# A minibinder on the strand edge and helix face of YbgC

The binder covered an exposed β-strand edge, the face of a neighboring helix and parts of nearby loops on YbgC, an acyl-CoA thioester hydrolase from Gammaproteobacteria. All structures and binding effects described here were model predictions, and experiments might show otherwise.

Target sequence: MNIFEWPVRIYYEDTDAGGVVYHANYLRFFERARTEMLRNAGLNQQSFLEQGAGFVVRHMDIDFIKGARLDDLLTVKSWVTNVKKASMVFCQELVNPDGDVLCKTIVKVAYIDNTNMKPIAMPTTLTTELTSSEC

Starting binder, 81 residues: GSIEDYDSEDVEKLVKLLDNGKVSIDIEGGPSEAFQLFISLYEKYRKLGFSYEEIKAHLVRKQPKASVYFEELPLYLRFNQ

Predicted structure:
């Protein structure tokens, strides 16, 4: 299993009064990490937009375990499972330097034609790269 | 009147469902009880004339975890038009 890591610093903009991270922002940390994982595999959003396609979330489970606070330096750990022709599953954890898991999620995404929102096959180079990373 | 005047027992039910576990979001209208309840509440307040921002402020004040539903709501609406 090939785990991709991406750092997150918690800034004022991420928190509400009292310095606790606003719940919706965890989704943004995870989304950025997925974007960077795909970029690391040679894929970027500009390429998808030029093809009129993109990844969209179809299902998400989020488990809020321990609150993140202002100025925390955290890591999103990401890996993929169930890579299929038009879909895949991201597993992601937000961890602190002490090894505590603060939040975790399972995200099913589909590769979609942006004009009709219907699933379409990912490029073979993409599925090859992602399948190779699972090993 | 105020948005609170239109609250029903479904608001308290949503708050409790989100307190007790994982938050699940099914963009294509899947089986998540809490998300389906959220959608019905959102639609109710919209029909009563409250804006997205008014509804978001109201529900998130009662249950901060509901903010994740508002983050994904635009995508849900695109799939279920």
């Amino acid at each position: 299993m090939n785990i991709f890591e991406w750092p997150v610093r918690i800034y004022y903009e991420d928190t509400d009064a009292g310095g606790v991270v606003y719940h919706a922002n965890y989704l943004r940390f995870f989304e950025r990490a997925r974007t960077e994982m795909l970029r690391n595999a040679g894929l970027n959003q500009q390429s998808f937009l030029e093809q009129g396609a993109g990844f969209v979330v179809r299902h998400m489970d989020i488990d809020f375990i321990k609150g993140a606070r202002l100025d925390d330096l955290l890591t999103v750990k990401s890996w993929v499972t169930n890579v299929k022709k038009a879909s895949m599953v991201f597993c992601q954890e937000l961890v602190n330097p002490d090894g505590d898991v603060l939040c975790k999620t399972i995200v099913k995404v589909a590769y979609i034609d942006n004009t009709n929102m219907k699933p379409i096959a990912m490029p073979t180079t993409l599925t090859t790269e992602l399948t190779s990373s699972e090993c | 009147g105020s948005i609170e005047d239109y609250d029903s027992e479904d608001v308290e039910k949503l708050v409790k469902l989100l307190d007790n576990g994982k938050v699940s979001i099914d963009i294509e209208g899947g089986p998540s009880e809490a998300f389906q309840l959220f959608i019905s509440l959102y639609e109710k307040y919209r029909k009563l004339g409250f804006s997205y921002e008014e509804i978001k402020a109201h529900l998130v004040r009662k249950q901060p975890k509901a903010s994740v539903y508002f983050e994904e709501l635009p995508l849900y609406l695109r799939f279920n038009q």

In the starting model, the binder's first strand and the loop after it paired with target Arg58 to Ile62. Its fourth helix lay across target Tyr22, His23, Ala24, Leu27, Arg28 and Phe64, and extended toward Val56 and Met117. Each trial altered the best design so far, called the reference, and was compared with it.

## The fourth helix and the paired strand

The predicted effect of S67A on binding was detrimental. Binder Ser67, in the fourth helix, had touched target Tyr22 and hydrogen-bonded to the backbone of Ala24. Alanine kept the Tyr22 contact but had no hydroxyl for the bond, suggesting that a polar group was useful here. The starting design remained the reference.

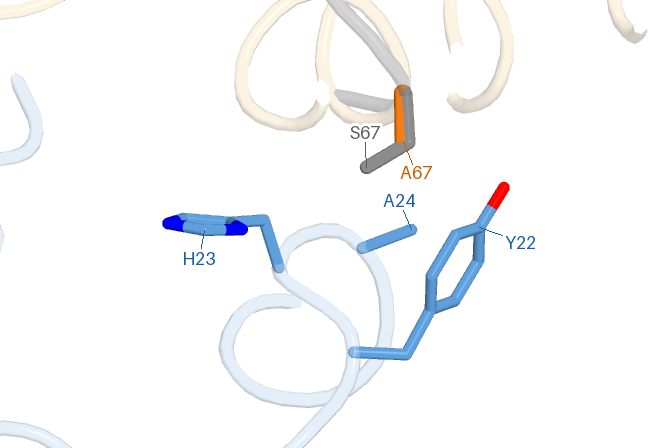
S67A beside target Tyr22, His23 and Ala24, with the old side chain gray, the new one orange and target residues blue. In every panel, a dashed line is a polar contact in that particular model; a bond that most other predictions lack is treated as absent in the text.

Where K22R/E72F was made, the binder's computed affinity climbed. On the binder's strand, Lys22 had rested against target Asp63, and arginine added a salt bridge to it. On the helix, Glu72 had contacted only target Leu27, whereas phenylalanine also reached Val57 and Met60, a nonpolar patch plausibly better suited to a ring than to a carboxylate. Binder Glu71 also gained contact with target Ala24. The trial could not divide the credit, and both changes entered the reference.

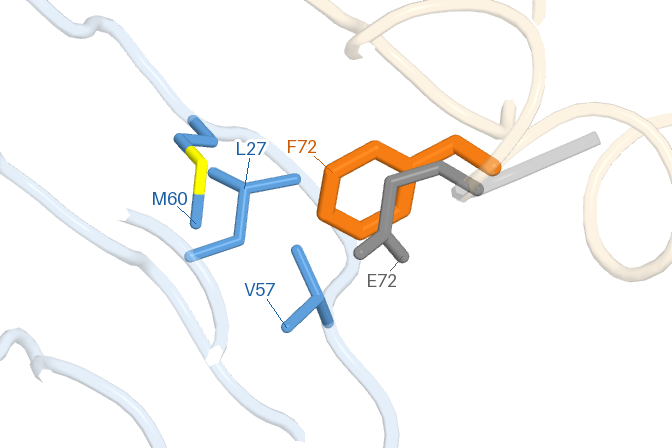
E72F with target Leu27, Val57 and Met60.

The V23F/F79V variant was predicted to bind about as tightly as the reference. Phenylalanine at binder strand position 23 retained valine's backbone bond to target Ile62 and its packing against Ile62 and Phe64. Shortening binder Phe79, in the fourth helix, removed its contacts with target Val56 and Met117, and binder Lys65 and Arg78 also lost contacts. Either these mattered little or the larger residue at 23 compensated. Neither change was kept.

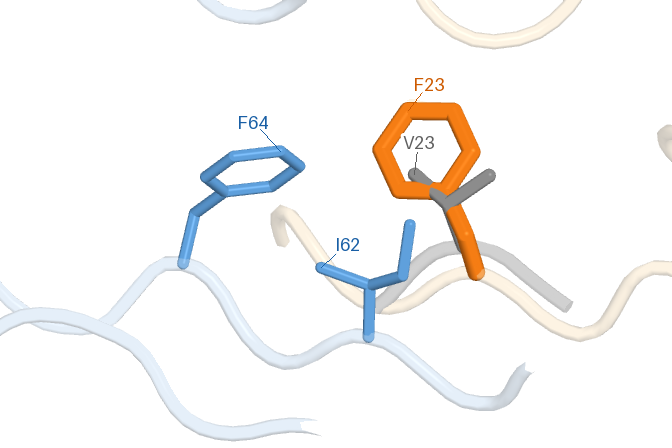
V23F with target Ile62 and Phe64.

Per the model, D26I probably impaired recognition of the target. Binder Asp26, on the strand, had only grazed target Arg58 and His59. Isoleucine packed against His59, but neighboring binder Ile25 lost its backbone hydrogen bond to that residue. The added packing may have disturbed the pairing, or removed a useful negative charge near target Arg58. Aspartate stayed.

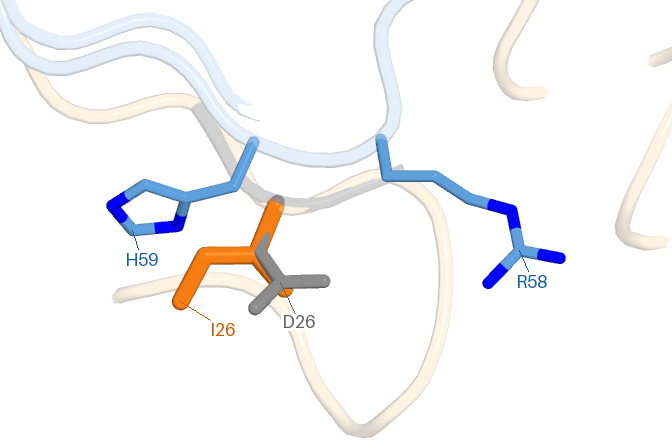
D26I with target Arg58 and His59.

Within the binder, S67D did not appreciably alter predicted affinity. Aspartate rested against target Ala24, without serine's hydrogen bond or its Tyr22 contact. That bond was therefore dispensable in this variant, and a small polar side chain may have been enough. The reference kept serine.

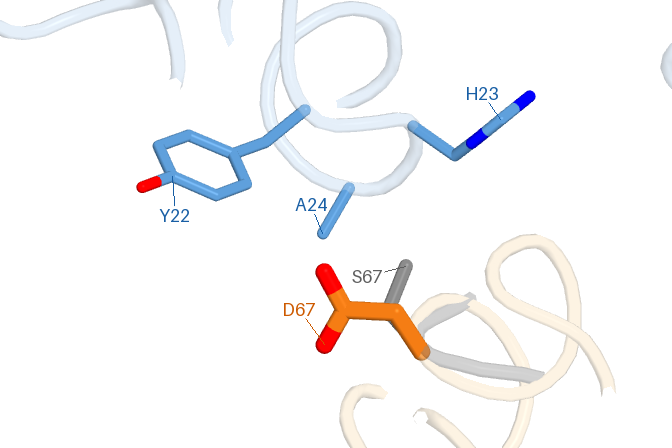
S67D with target Tyr22, His23 and Ala24.

The computed effect of V23Y/V68Q was severely detrimental. Binder Val23 had packed against target Ile62 and Phe64, and Val68, in the fourth helix, against His23, Leu27 and Phe64. The variant could not be placed reliably on the target, so its contacts were unknown. Adding polar groups to this largely nonpolar cluster was a plausible cause, but neither change was isolated, and both were discarded.

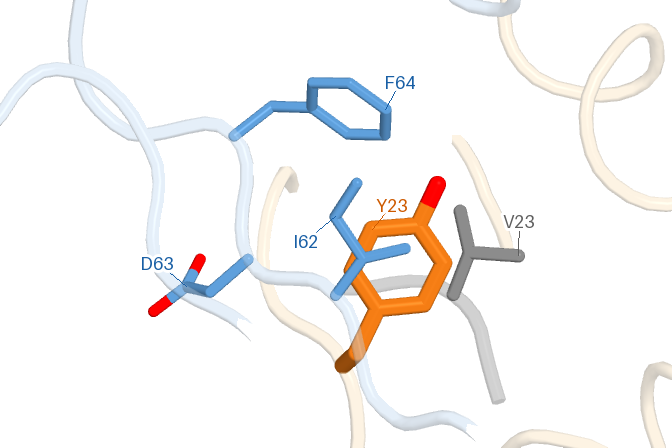
V23Y near target Ile62, Asp63 and Phe64, with the variant laid onto the earlier design's pose.

## The borders of the helical contact

With L75Q, modelled affinity was preserved. Binder Leu75, in the fourth helix, had packed against target Val56, while glutamine hydrogen-bonded to the backbone of Val57. Binder Arg78 lost its bond to the backbone of target Asn114. Gains and losses apparently balanced, and the reference was unchanged.

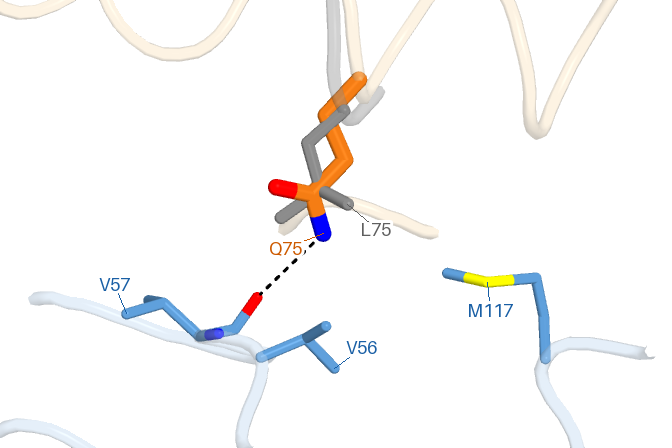
L75Q with target Val56, Val57 and Met117.

The S67Y variant was expected to bind less tightly than the reference. Tyrosine lay against target Ala24 without serine's hydrogen bond or Tyr22 contact. Binder Pro64 gained contact with target His23, but on the binder's strand Arg22 lost its salt bridge and Val23 its packing. These distant losses suggested that the bulky ring shifted the binder, and it was rejected.

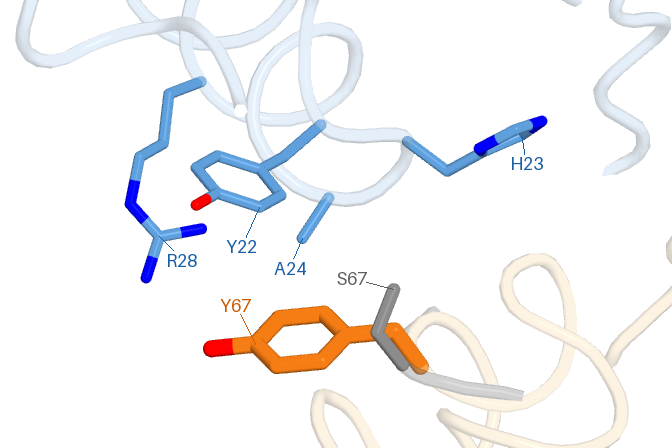
S67Y with target Tyr22, His23, Ala24 and Arg28.

In the model, V60Y probably left recognition intact. Binder position 60, in the third helix, touched target Tyr22 with either side chain, while binder Phe79 lost contact with target Val56. The larger ring found no new partner, and valine was retained.

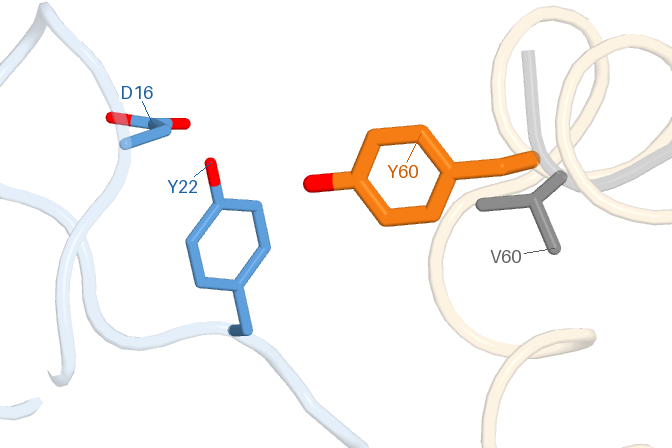
V60Y with target Asp16 and Tyr22.

The R22Y change made no clear difference to computed affinity. Tyrosine still lay against target Asp63 but could not form arginine's salt bridge, and binder Asp26 gained a hydrogen bond to target His59. A positive charge at binder position 22 thus appeared optional, although arginine stayed.

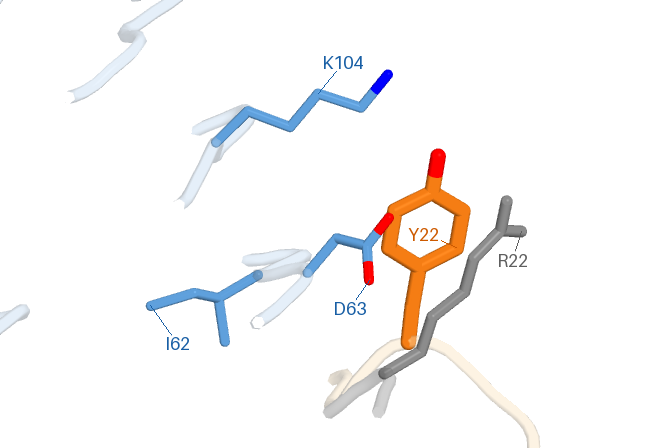
R22Y with target Ile62, Asp63 and Lys104.

## The target's aromatic patch and strand face

The predicted effect of K65L on binding was favorable. At binder position 65, in the fourth helix, lysine and leucine both packed against target His23 and Phe64, and the only contact change was that binder Phe79 left target Val56. The gain therefore did not come from new partners. Leucine probably covered the rings well without the cost of partly burying a charge. K65L joined the reference.

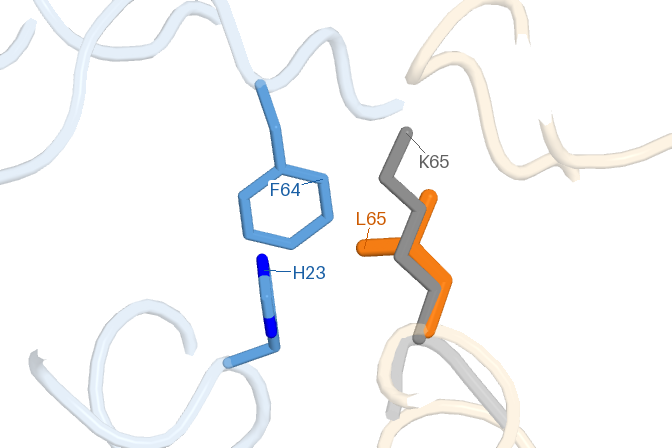
K65L with target His23 and Phe64.

Where S67I/V68D was made, modelled affinity fell steeply. Isoleucine at binder position 67 traded the hydrogen bond to target Ala24 for simple packing. Aspartate at 68 kept target Leu27 but lost valine's contacts with His23 and Phe64. A carboxylate stripped of water in this cluster would be costly, though the isoleucine may have shared the blame. Neither was adopted.

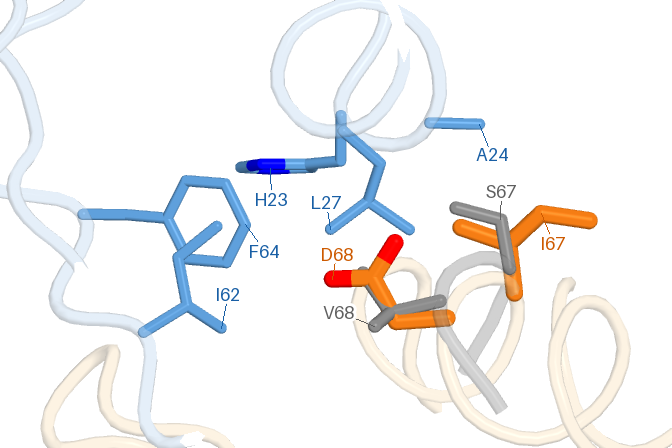
S67I/V68D with target His23, Ala24, Leu27, Ile62 and Phe64.

The E28W variant was computed to bind about as tightly as the reference. Binder Glu28, in the loop after the strand, had formed a salt bridge with target Arg58. Tryptophan instead spread over Arg58, Ala110, Ile112 and Pro119, and binder Phe79 regained target Val56. However, binder Ser67 lost its hydrogen bond and Val68 its contact with target His23. The broader packing seemed only to offset these losses, so glutamate remained.

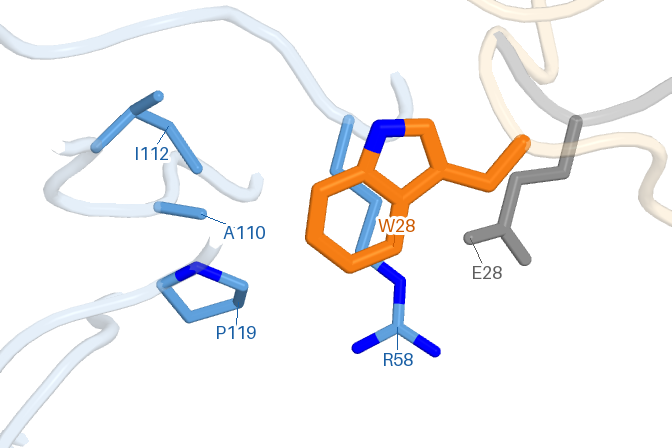
E28W with target Arg58, Ala110, Ile112 and Pro119.

Per the model, F72D probably impaired recognition severely. Binder Phe72 had spanned target Leu27, Val57 and Met60, whereas aspartate scarcely reached Met60. Binder Ser67 regained contact with target Tyr22, to little avail. The short, charged side chain presumably left the nonpolar patch poorly covered, and it was rejected.

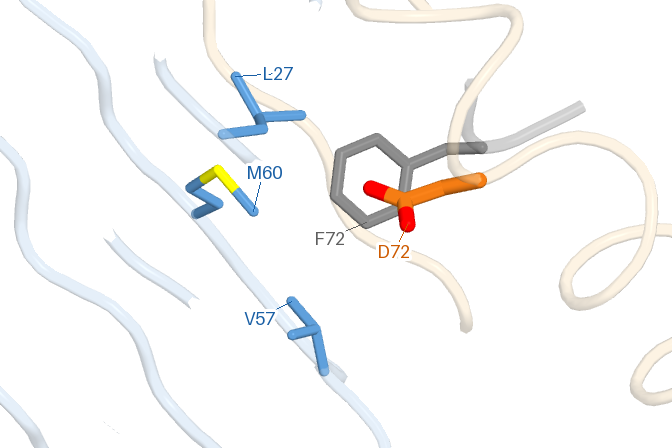
F72D with target Leu27, Val57 and Met60.

At the same binder position, F72K left predicted affinity essentially unaltered. Lysine touched only target Leu27, as the original glutamate had, so contacts alone did not explain the tolerance. Its long hydrocarbon stem may have provided cover while its charge reached water, and a positive charge may have suited the site better than a negative one. Phenylalanine was kept.

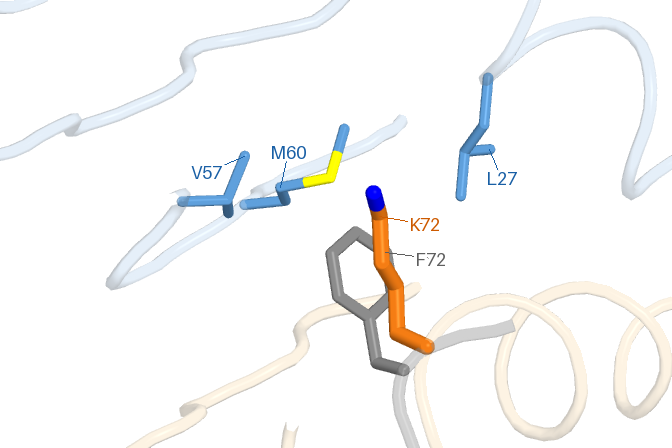
F72K with target Leu27, Val57 and Met60.

## The strand edge and the adjoining helix

The modelled effect of V23F alone was neutral. The backbone bond to target Ile62 and the packing against Ile62 and Phe64 again persisted. Binder Leu75 gained target Val57, while binder Phe72 lost target Leu27 and Met60. Position 23 apparently had room for a larger nonpolar residue without profiting from it, and valine stayed.

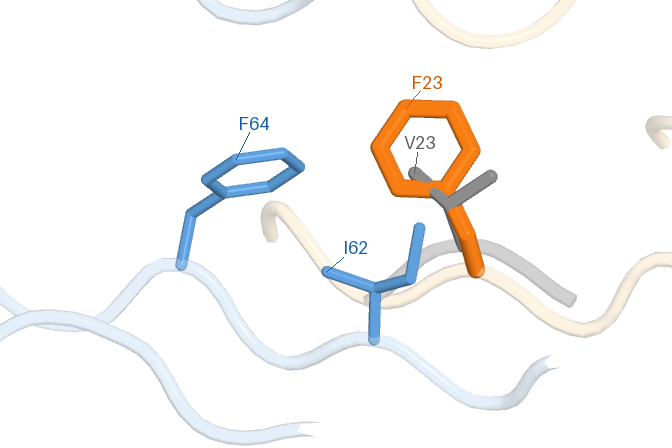
V23F with target Ile62 and Phe64.

With R22H, computed affinity held steady. Histidine replaced the salt bridge to target Asp63 with a hydrogen bond and also touched Asp61, while binder Phe79 regained target Val56. Like tyrosine, it suggested that this strand position accepted varied polar side chains. The reference kept arginine.

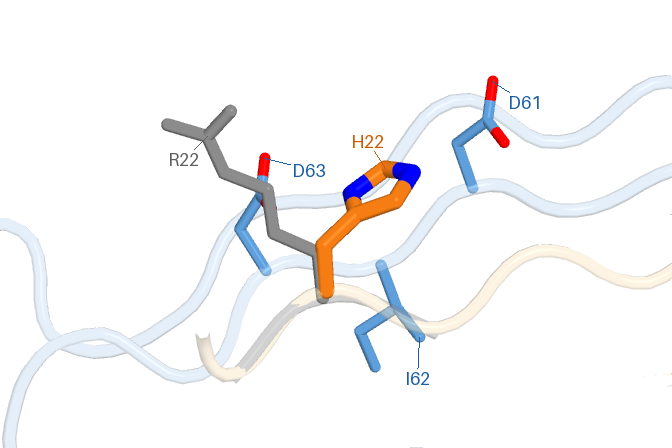
R22H with target Asp61, Ile62 and Asp63.

The L75Q variant, now built on the reference carrying K65L, was predicted to bind more tightly than that reference. Glutamine gave up leucine's contact with target Val56 and only brushed Val57, and binder Phe72 lost target Leu27 and Met60. The contacts did not explain the gain. Since the same change had been neutral earlier, its benefit may have depended on the background. It was carried forward.

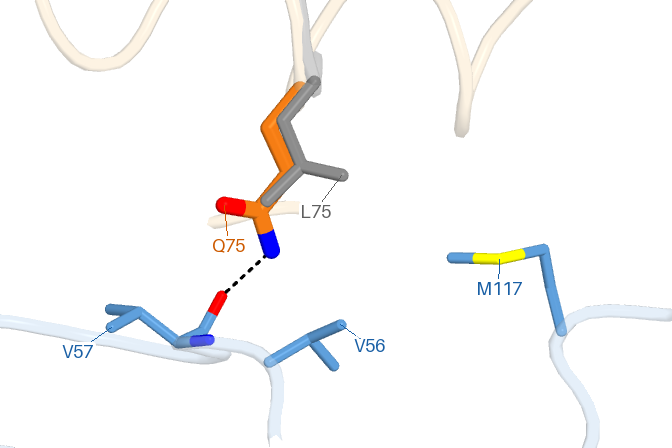
L75Q with target Val56, Val57 and Met117.

In the model, I25Q/S67A probably left recognition intact. Glutamine at binder strand position 25 kept the backbone bonds to target His59 and Met60 but lost isoleucine's packing against Met60. Alanine at 67 lost the bond to target Ala24 and hardly touched it. Binder Asp26 gained contact with target His59, and Val68 lost target His23. S67A alone had been unfavorable in the starting design, so either I25Q compensated or serine mattered less in this background. Neither change was kept.

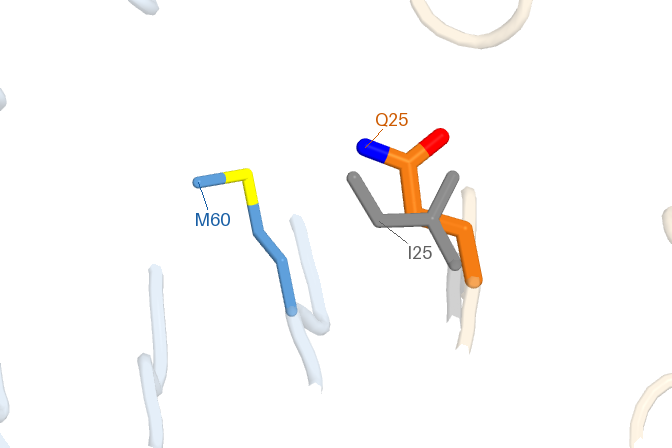
I25Q with target Met60.

## The assembled interface

The best design carried K22R, K65L, E72F and L75Q. It had a confidently modelled interface and was predicted to bind far better than the starting design.

Final binder: GSIEDYDSEDVEKLVKLLDNGRVSIDIEGGPSEAFQLFISLYEKYRKLGFSYEEIKAHLVRKQPLASVYFEFLPQYLRFNQ

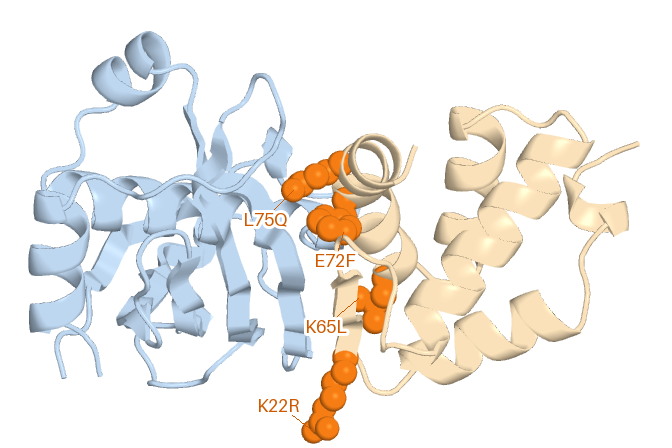
The whole final complex, with the target pale blue, the binder pale orange and side chains differing from the start as orange spheres.

The predictions favored a binder whose backbone paired with the target strand, through binder Gly21, Val23, Ile25 and Ile27 along target Phe64 to Arg58. Beside this pairing, they favored nonpolar cover for target His23, Leu27 and Phe64, supplied by binder Leu65 and Val68, with valine or phenylalanine at 23. Binder position 72 suited phenylalanine or the long side chain of lysine, and 67 suited a small polar residue.

The margins were more permissive. Salt bridges from binder positions 22 and 28 were replaceable, and the one from binder Glu71 to target Arg28 went untested. Glutamine at binder position 75 was neutral or helpful. The predictions argued against aspartate at 72, tyrosine at 67 and isoleucine in place of Asp26. They also cautioned against polar residues at binder position 68, although these were tested only alongside other changes.